Designing a minibinder against papillomavirus Protein E6

One phenylalanine stood out at this site on Protein E6, sitting on a helix where both the second and third helices of the 63-residue starting binder met it. Everything said here about structures and binding came from computational prediction, not measurement.

The target sequence: MEPQRAKNLVDYCKQQQISFFELELQCLFCKFVITLPDLASFHCKKLALVYRDGIAFAACAKCLRLSAIFENERYYTCSIKAYLLSDLIGRPLSEIAIRCENCMCLLDYIEKYDCICHGGYFHLVRGNWRGCCRNCYEHEG

The starting binder: QSIEEIEKQGNQPKLWADLMAELKILKENGYDEEAEKVEKMIEIVEEILDRQLPLLDKMLGLN

Folding the sequences together gives this model.
Amino acid sequence: MEPQRAKNLVDYCKQQQISFFELELQCLFCKFVITLPDLASFHCKKLALVYRDGIAFAACAKCLRLSAIFENERYYTCSIKAYLLSDLIGRPLSEIAIRCENCMCLLDYIEKYDCICHGGYFHLVRGNWRGCCRNCYEHEG
Amino acid sequence: QSIEEIEKQGNQPKLWADLMAELKILKENGYDEEAEKVEKMIEIVEEILDRQLPLLDKMLGLN
């Protein structure tokens, strides 16, 4: 962690002395200026800014989704029944970070528990556990 | 065209998705030579996307 550079959008706005609505950040992947709704989504997903040549980048929702799909397609390792994950890792489910396989949002405890209740799976992708968030589950069917 | 030049142009996640969709169509319709060309381009784009994964990890908080 570098104490000199803002890591998230709120700290970035404080450091630049601007409001959230004045943000003009480019997507790391597509280089387009990110819409304000996508920046709000980026913040809600607890994602960190990435710096290249001193320039802060975030990511638009579309590029996050496509990058998640790419990573899953190429680096899928295995799946486990959701109810077994806590025992496998030796940690409570609430302490295991799981991001959505489709949109990269960080699953809250209820979303993790819902996966168990539906008889679902968590997937290991490039050393990280993935699941399906509430929003993507409702849209994927 | 070098990998570095393609990487500089950006938008590789969308390019990858488009190429994957094209490959599926070509294989389903038996266009094997065209499919082979698309597979080669996919390999190049996937290498670029692989190089971007450490940056994605930083964004995800994985360092």

That phenylalanine was the target's F70, contacted by binder W16, E46 and L49. The binder's third helix ran on past target R74, Y75 and R126, placing binder M59 in a pocket lined by target L28, F42, V50, A58 and A59. Every change below was made to the binder.

Round 1 examined A17->I + L49->M, and the result was a predicted loss in binding relative to the starting design. On the second helix, isoleucine packed against target L66, which alanine had only grazed. Methionine kept leucine's contact with target F70, while binder D50 stopped packing against target R74. These small differences did not clearly explain the loss.

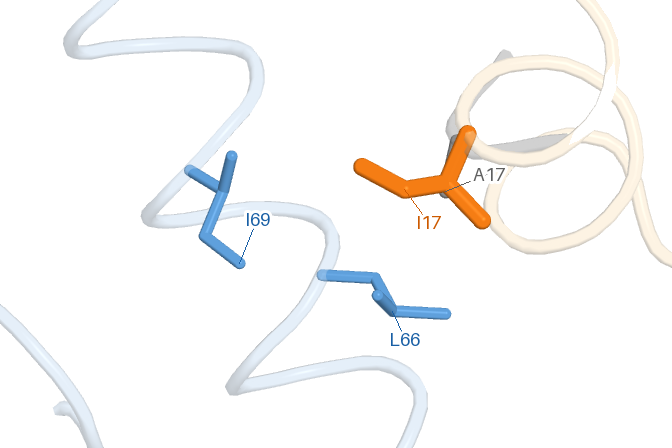
A17->I beside target L66 and I69, with the old side chain gray, the new one orange and target residues blue. In every panel, a dashed line is a polar contact in that particular model; the text counts only contacts that most of the models share.

With P13->Y + E46->D + L49->F + L60->A in round 2, predicted affinity fell far below that of the starting design. Tyrosine added contacts with target C63 and S67, and positions 46 and 49 kept their partners. However, binder N11 lost its backbone hydrogen bond to target F29, and alanine at 60 no longer reached target M104. The bulky tyrosine may have displaced the neighboring stretch of binder.

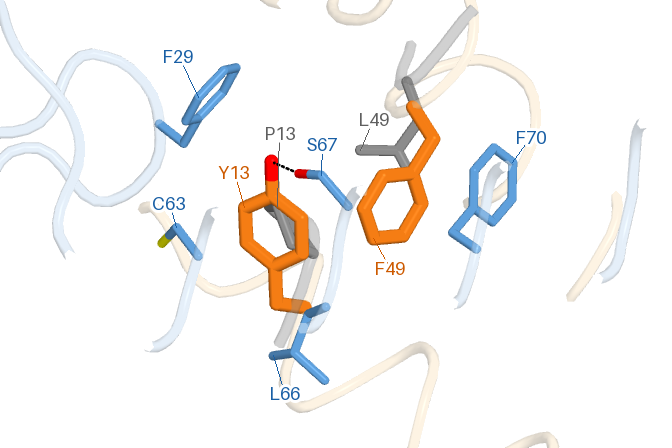
P13->Y and L49->F with target F29, C63, L66, S67 and F70.

In round 3, the interface of K14->Q + M59->I was predicted to be better than the starting one. Lysine had hardly touched target K62, whereas glutamine hydrogen-bonded to it and packed against target L66. Isoleucine kept methionine's pocket contacts and its backbone hydrogen bond to target A48, and also reached target L47. Removing a positive charge near a lysine and stiffening the pocket residue were both plausible benefits. This variant became the current lead.

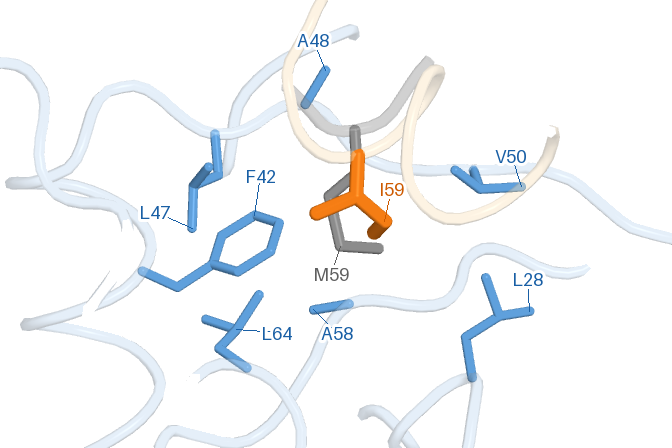
M59->I among target L28, F42, L47, A48, V50, A58 and L64.

Round 4 tested N11->Y + Q14->D + A17->V and gave a predicted loss in binding against the current lead. Tyrosine, on the first helix, moved onto target L66 and gave up asparagine's contacts with target F29 and C30. Aspartate made no lasting contact, despite a charge that might have suited target K62, and valine only skimmed target L66. That end of the interface seemed to have loosened.

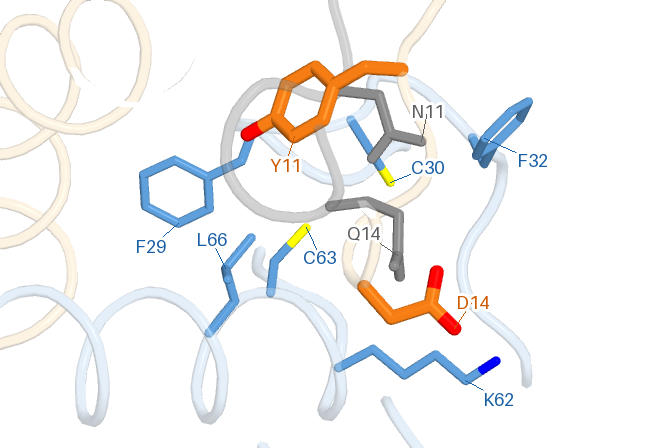
N11->Y and Q14->D near target F29, C30, F32, K62, C63 and L66.

For W16->F + L55->W + I59->K + L62->Y in round 5, expected affinity dropped sharply from the current lead. The variant could not be placed reliably on the target. Lysine put a charge where isoleucine had filled a greasy pocket, and phenylalanine shrank the ring that had covered target I69, F70 and E73. Either could have been costly, as could the added bulk at 55 and 62.

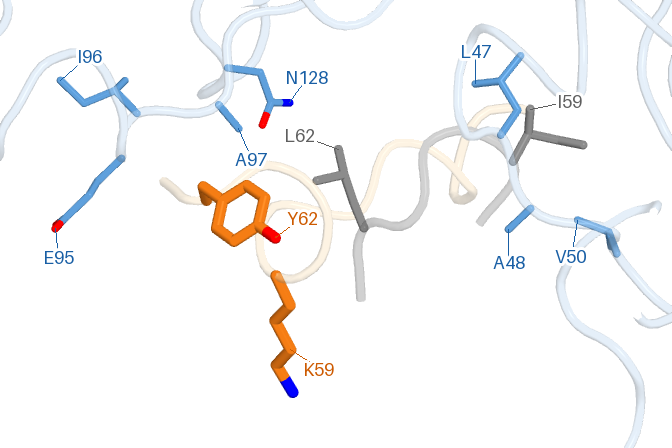
I59->K and L62->Y laid onto the earlier design's pose, with target L47, A48, V50, E95, I96, A97 and N128.

The interface of W16->M + L56->Y + I59->S, in round 6, was predicted to be far worse than the current lead's. No dependable pose emerged. Serine was probably too small and polar for the pocket, but the variant also removed the tryptophan and enlarged the leucine that had lain against target F29 and S67.

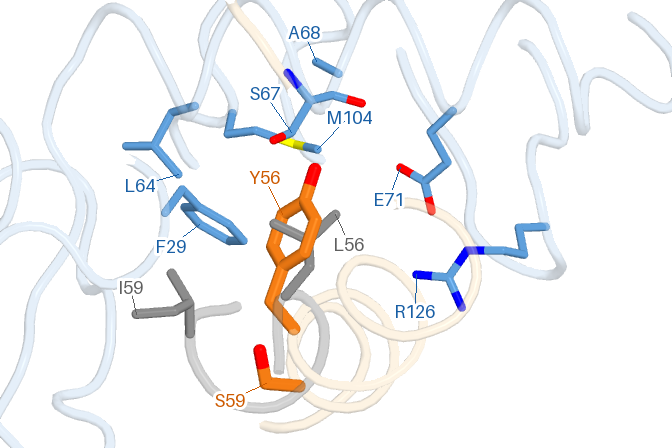
I59->S and L56->Y laid onto the earlier design's pose, with target F29, L64, S67, A68, E71, M104 and R126.

Round 7 looked at P13->S + Q14->H + A17->E + L62->F, and the result was weaker predicted binding than the current lead's. Glutamate formed a salt bridge with target R65, and phenylalanine, in the binder's tail, packed against target N128. Meanwhile serine lost proline's contact with target F29, histidine lost the hydrogen bond to target K62, and binder N11 let go of target F29 and C30. The new contacts apparently did not make up for the old.

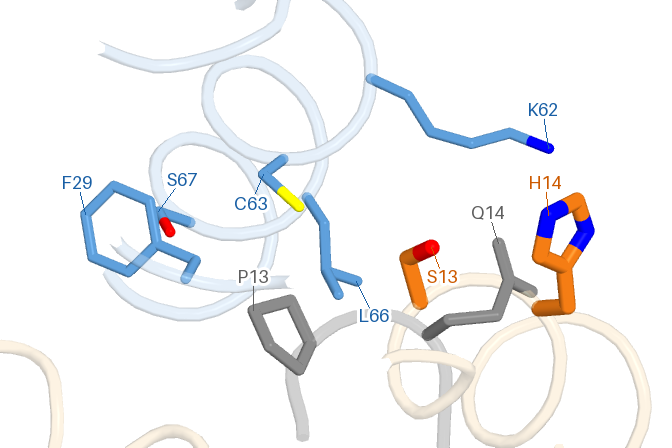
P13->S and Q14->H with target F29, K62, C63, L66 and S67.

With E46->A + D57->I + I59->L + L62->Q in round 8, modelled affinity diminished versus the current lead. The binder shifted on the target. Leucine at 59 lay outside the pocket, against target A97 and L106, while isoleucine at 57 traded aspartate's salt bridge to target R126 for packing on target L47, R99 and M104. Alanine gave up the salt bridge to target R74. A new hydrophobic residue at 57 may have encouraged the shift, so leucine alone could not be blamed.

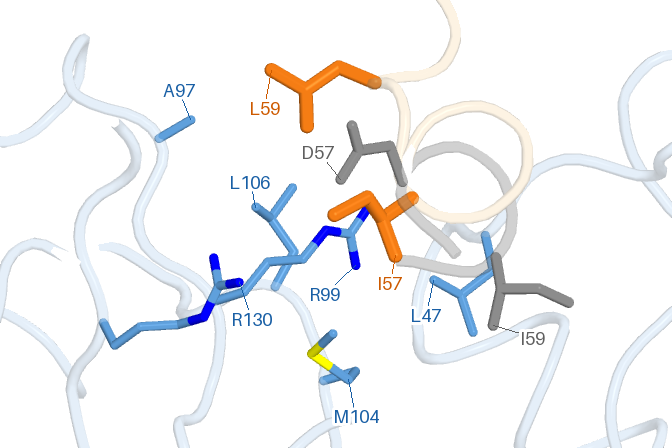
I59->L and D57->I with the old binder laid onto the new pose, near target L47, A97, R99, M104, L106 and R130.

In round 9, the interface of N11->R + Q14->A + L62->K was expected to be much worse than the current lead's. Arginine only brushed target F29 and C30, losing the backbone hydrogen bond, and alanine gave up glutamine's hold on target K62 and L66. Lysine gained a hydrogen bond to target N128, evidently too little to compensate.

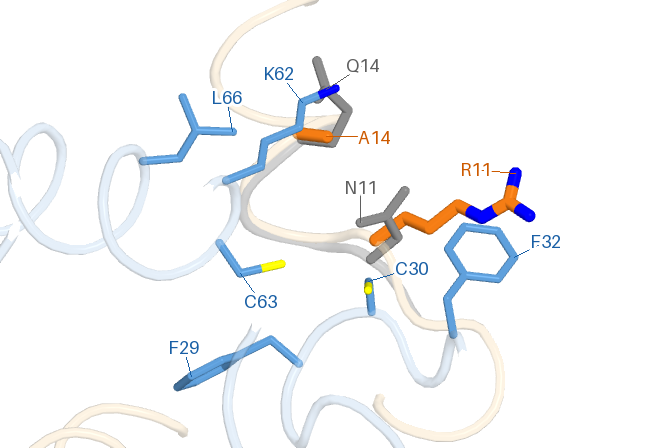
N11->R and Q14->A beside target F29, C30, F32, K62, C63 and L66.

Round 10 examined L49->Q + L53->M + L56->F + D57->N, with a predicted loss in binding relative to the current lead. Glutamine still touched target F70, methionine now reached it too, and phenylalanine extended to target E71 and M104. Asparagine escaped the like charge of target E71 but reduced the salt bridge with target R126 to a hydrogen bond. Binder I59 and L60 each lost some packing, so the larger side chains may have lifted the end of the helix.

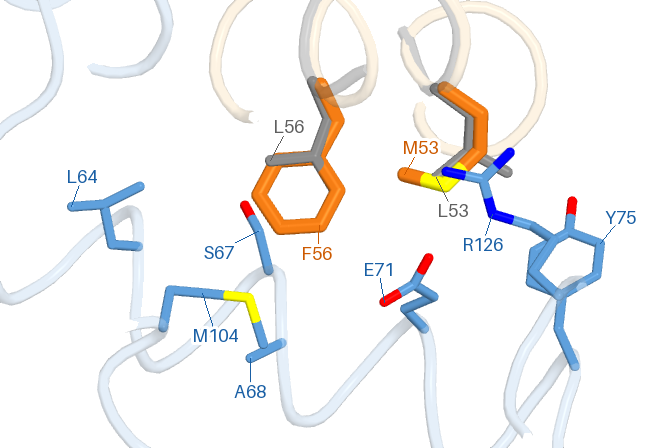
L56->F and L53->M with target L64, S67, A68, E71, Y75, M104 and R126.

For N11->K + K27->R in round 11, computed affinity was far below the current lead's. Position 27 had no steady contact with the target before or after. Lysine at 11 lost asparagine's contacts with target F29 and C30 and made no replacements, which made it the likelier cause in this setting.

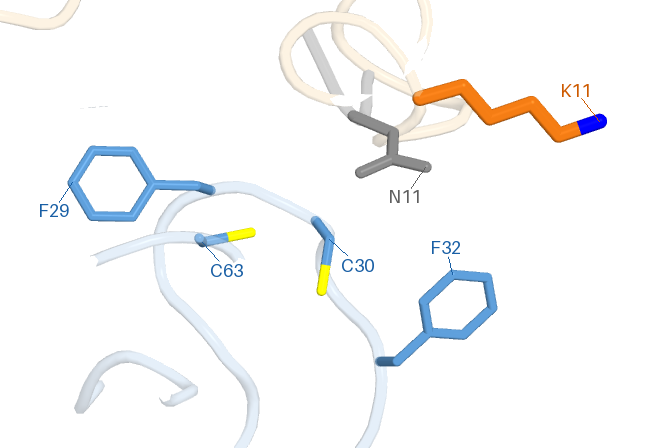
N11->K near target F29, C30, F32 and C63.

The interface of L49->I + L53->F + I59->Y + L62->A, in round 12, was predicted to be far poorer than the current lead's. Tyrosine occupied the pocket and hydrogen-bonded to the backbones of target L28 and A58. Phenylalanine added packing on target F70 and E71, isoleucine kept target F70, and alanine touched nothing. The contacts did not explain the drop, though crowding by the two rings was possible.

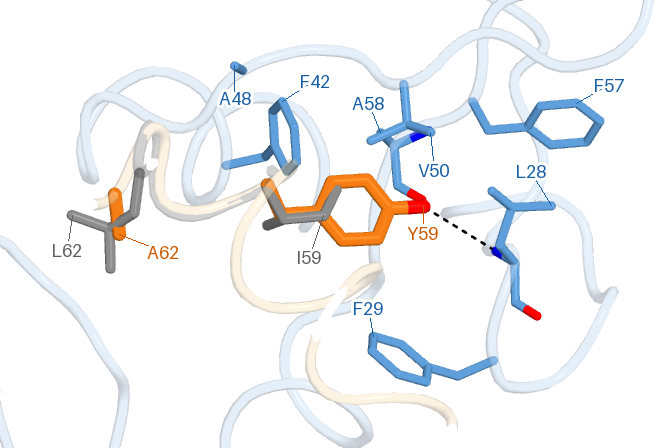
I59->Y and L62->A with target L28, F29, F42, A48, V50, F57 and A58.

Round 13 tested E39->Q + Q52->M + L55->E, and the result was a predicted gain in binding over the current lead. Methionine packed against target L28 and F29, giving that hydrophobic loop a nonpolar partner where glutamine had scarcely reached. Glutamate kept leucine's contact with target L28 and turned simple packing on target R52 into a salt bridge. Position 39 stayed clear of the target. The credit could not be divided, and all three changes were carried forward.

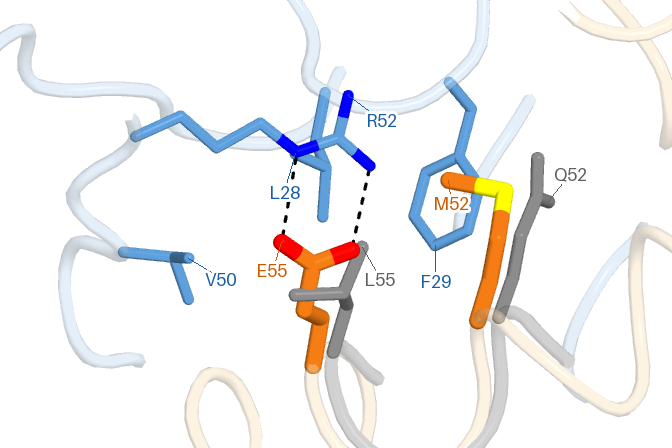
L55->E and Q52->M against target L28, F29, V50 and R52.

With N11->K + Q12->N + L15->Y + E46->N in round 14, predicted affinity improved over the current lead. Asparagine at 12 picked up target C30, which position 11 had released. Asparagine at 46 packed against target F70 and R74 without the old salt bridge, and tyrosine made no steady contact. Lysine sat near the like-charged target R52, while binder E55 lost its salt bridge and binder Q14 its hydrogen bond. The gain was hard to read from the contacts, but the neighboring changes may have accommodated a lysine that had accompanied a large loss in round 11. All four changes entered the current lead.

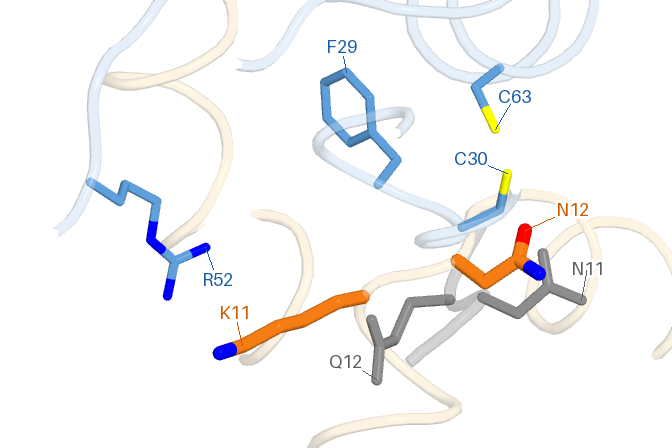
N11->K and Q12->N with the old binder laid onto the new pose, near target F29, C30, R52 and C63.

In round 15, the interface of D50->Y + L53->K + D57->W + I59->F was expected to be far worse than the current lead's. The prediction did not settle on a pose. The variant removed the aspartates paired with target R74 and R126, put a lysine near those arginines, and enlarged the pocket residue, any of which could have hurt.

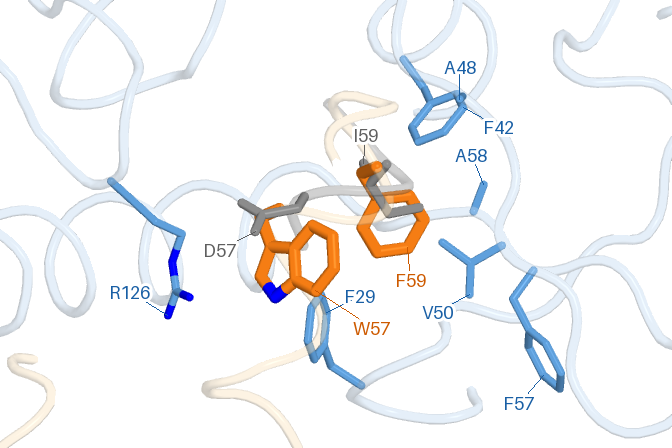
I59->F and D57->W with target F29, F42, A48, V50, F57, A58 and R126.

Round 16 examined A17->S + D50->N + E55->D + I59->N, and the result was a large predicted loss in binding relative to the current lead. Its placement on the target was uncertain. A polar amide in the hydrophobic pocket and the loss of the charge facing target R74 were the likeliest reasons.

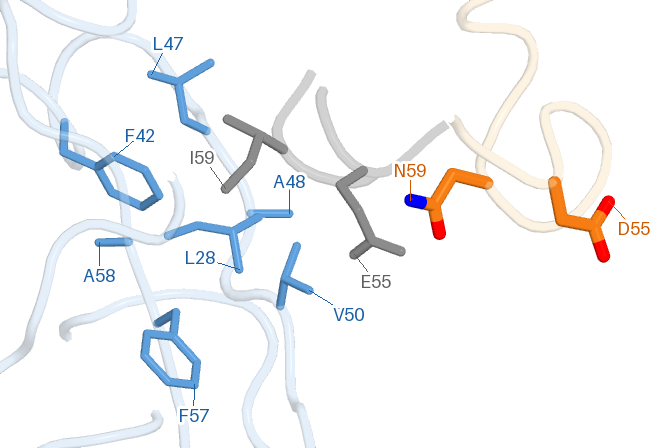
I59->N and E55->D laid onto the earlier design's pose, with target L28, F42, L47, A48, V50, F57 and A58.

The best design was the round 14 variant, which combined the changes from rounds 3, 13 and 14. It was predicted to bind far better than the start, with a confidently modelled interface.

The final binder: QSIEEIEKQGKNPQYWADLMAELKILKENGYDEEAEKVQKMIEIVNEILDRMLPELDKILGLN

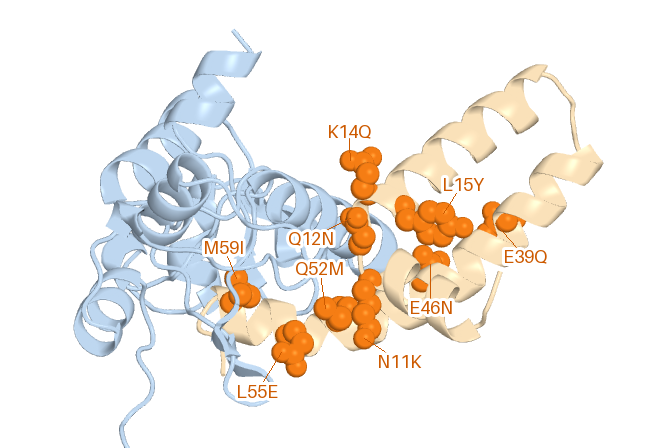
The whole final complex, with the target pale blue, the binder pale orange and side chains that differ from the start as orange spheres.

Overall, the predictions favored a medium-sized hydrophobic residue at binder position 59, with isoleucine filling the pocket of target F42, L47, V50 and A58. They favored keeping binder W16, L49 and L53 around target F70, binder P13, Q14 and A17 along target L66, and binder M52 and L56 against target F29, with binder L60 on target R99 and M104. Binder D50 and D57 supplied the negative charges for target R74 and R126, whereas the salt bridges from positions 46 and 55 were absent from the best design.

The predictions disfavored variants with a charged, polar or aromatic residue at 59, extra bulk at 53 or 56, or no contact with target C30. Since every round combined several changes, these were trends rather than isolated effects.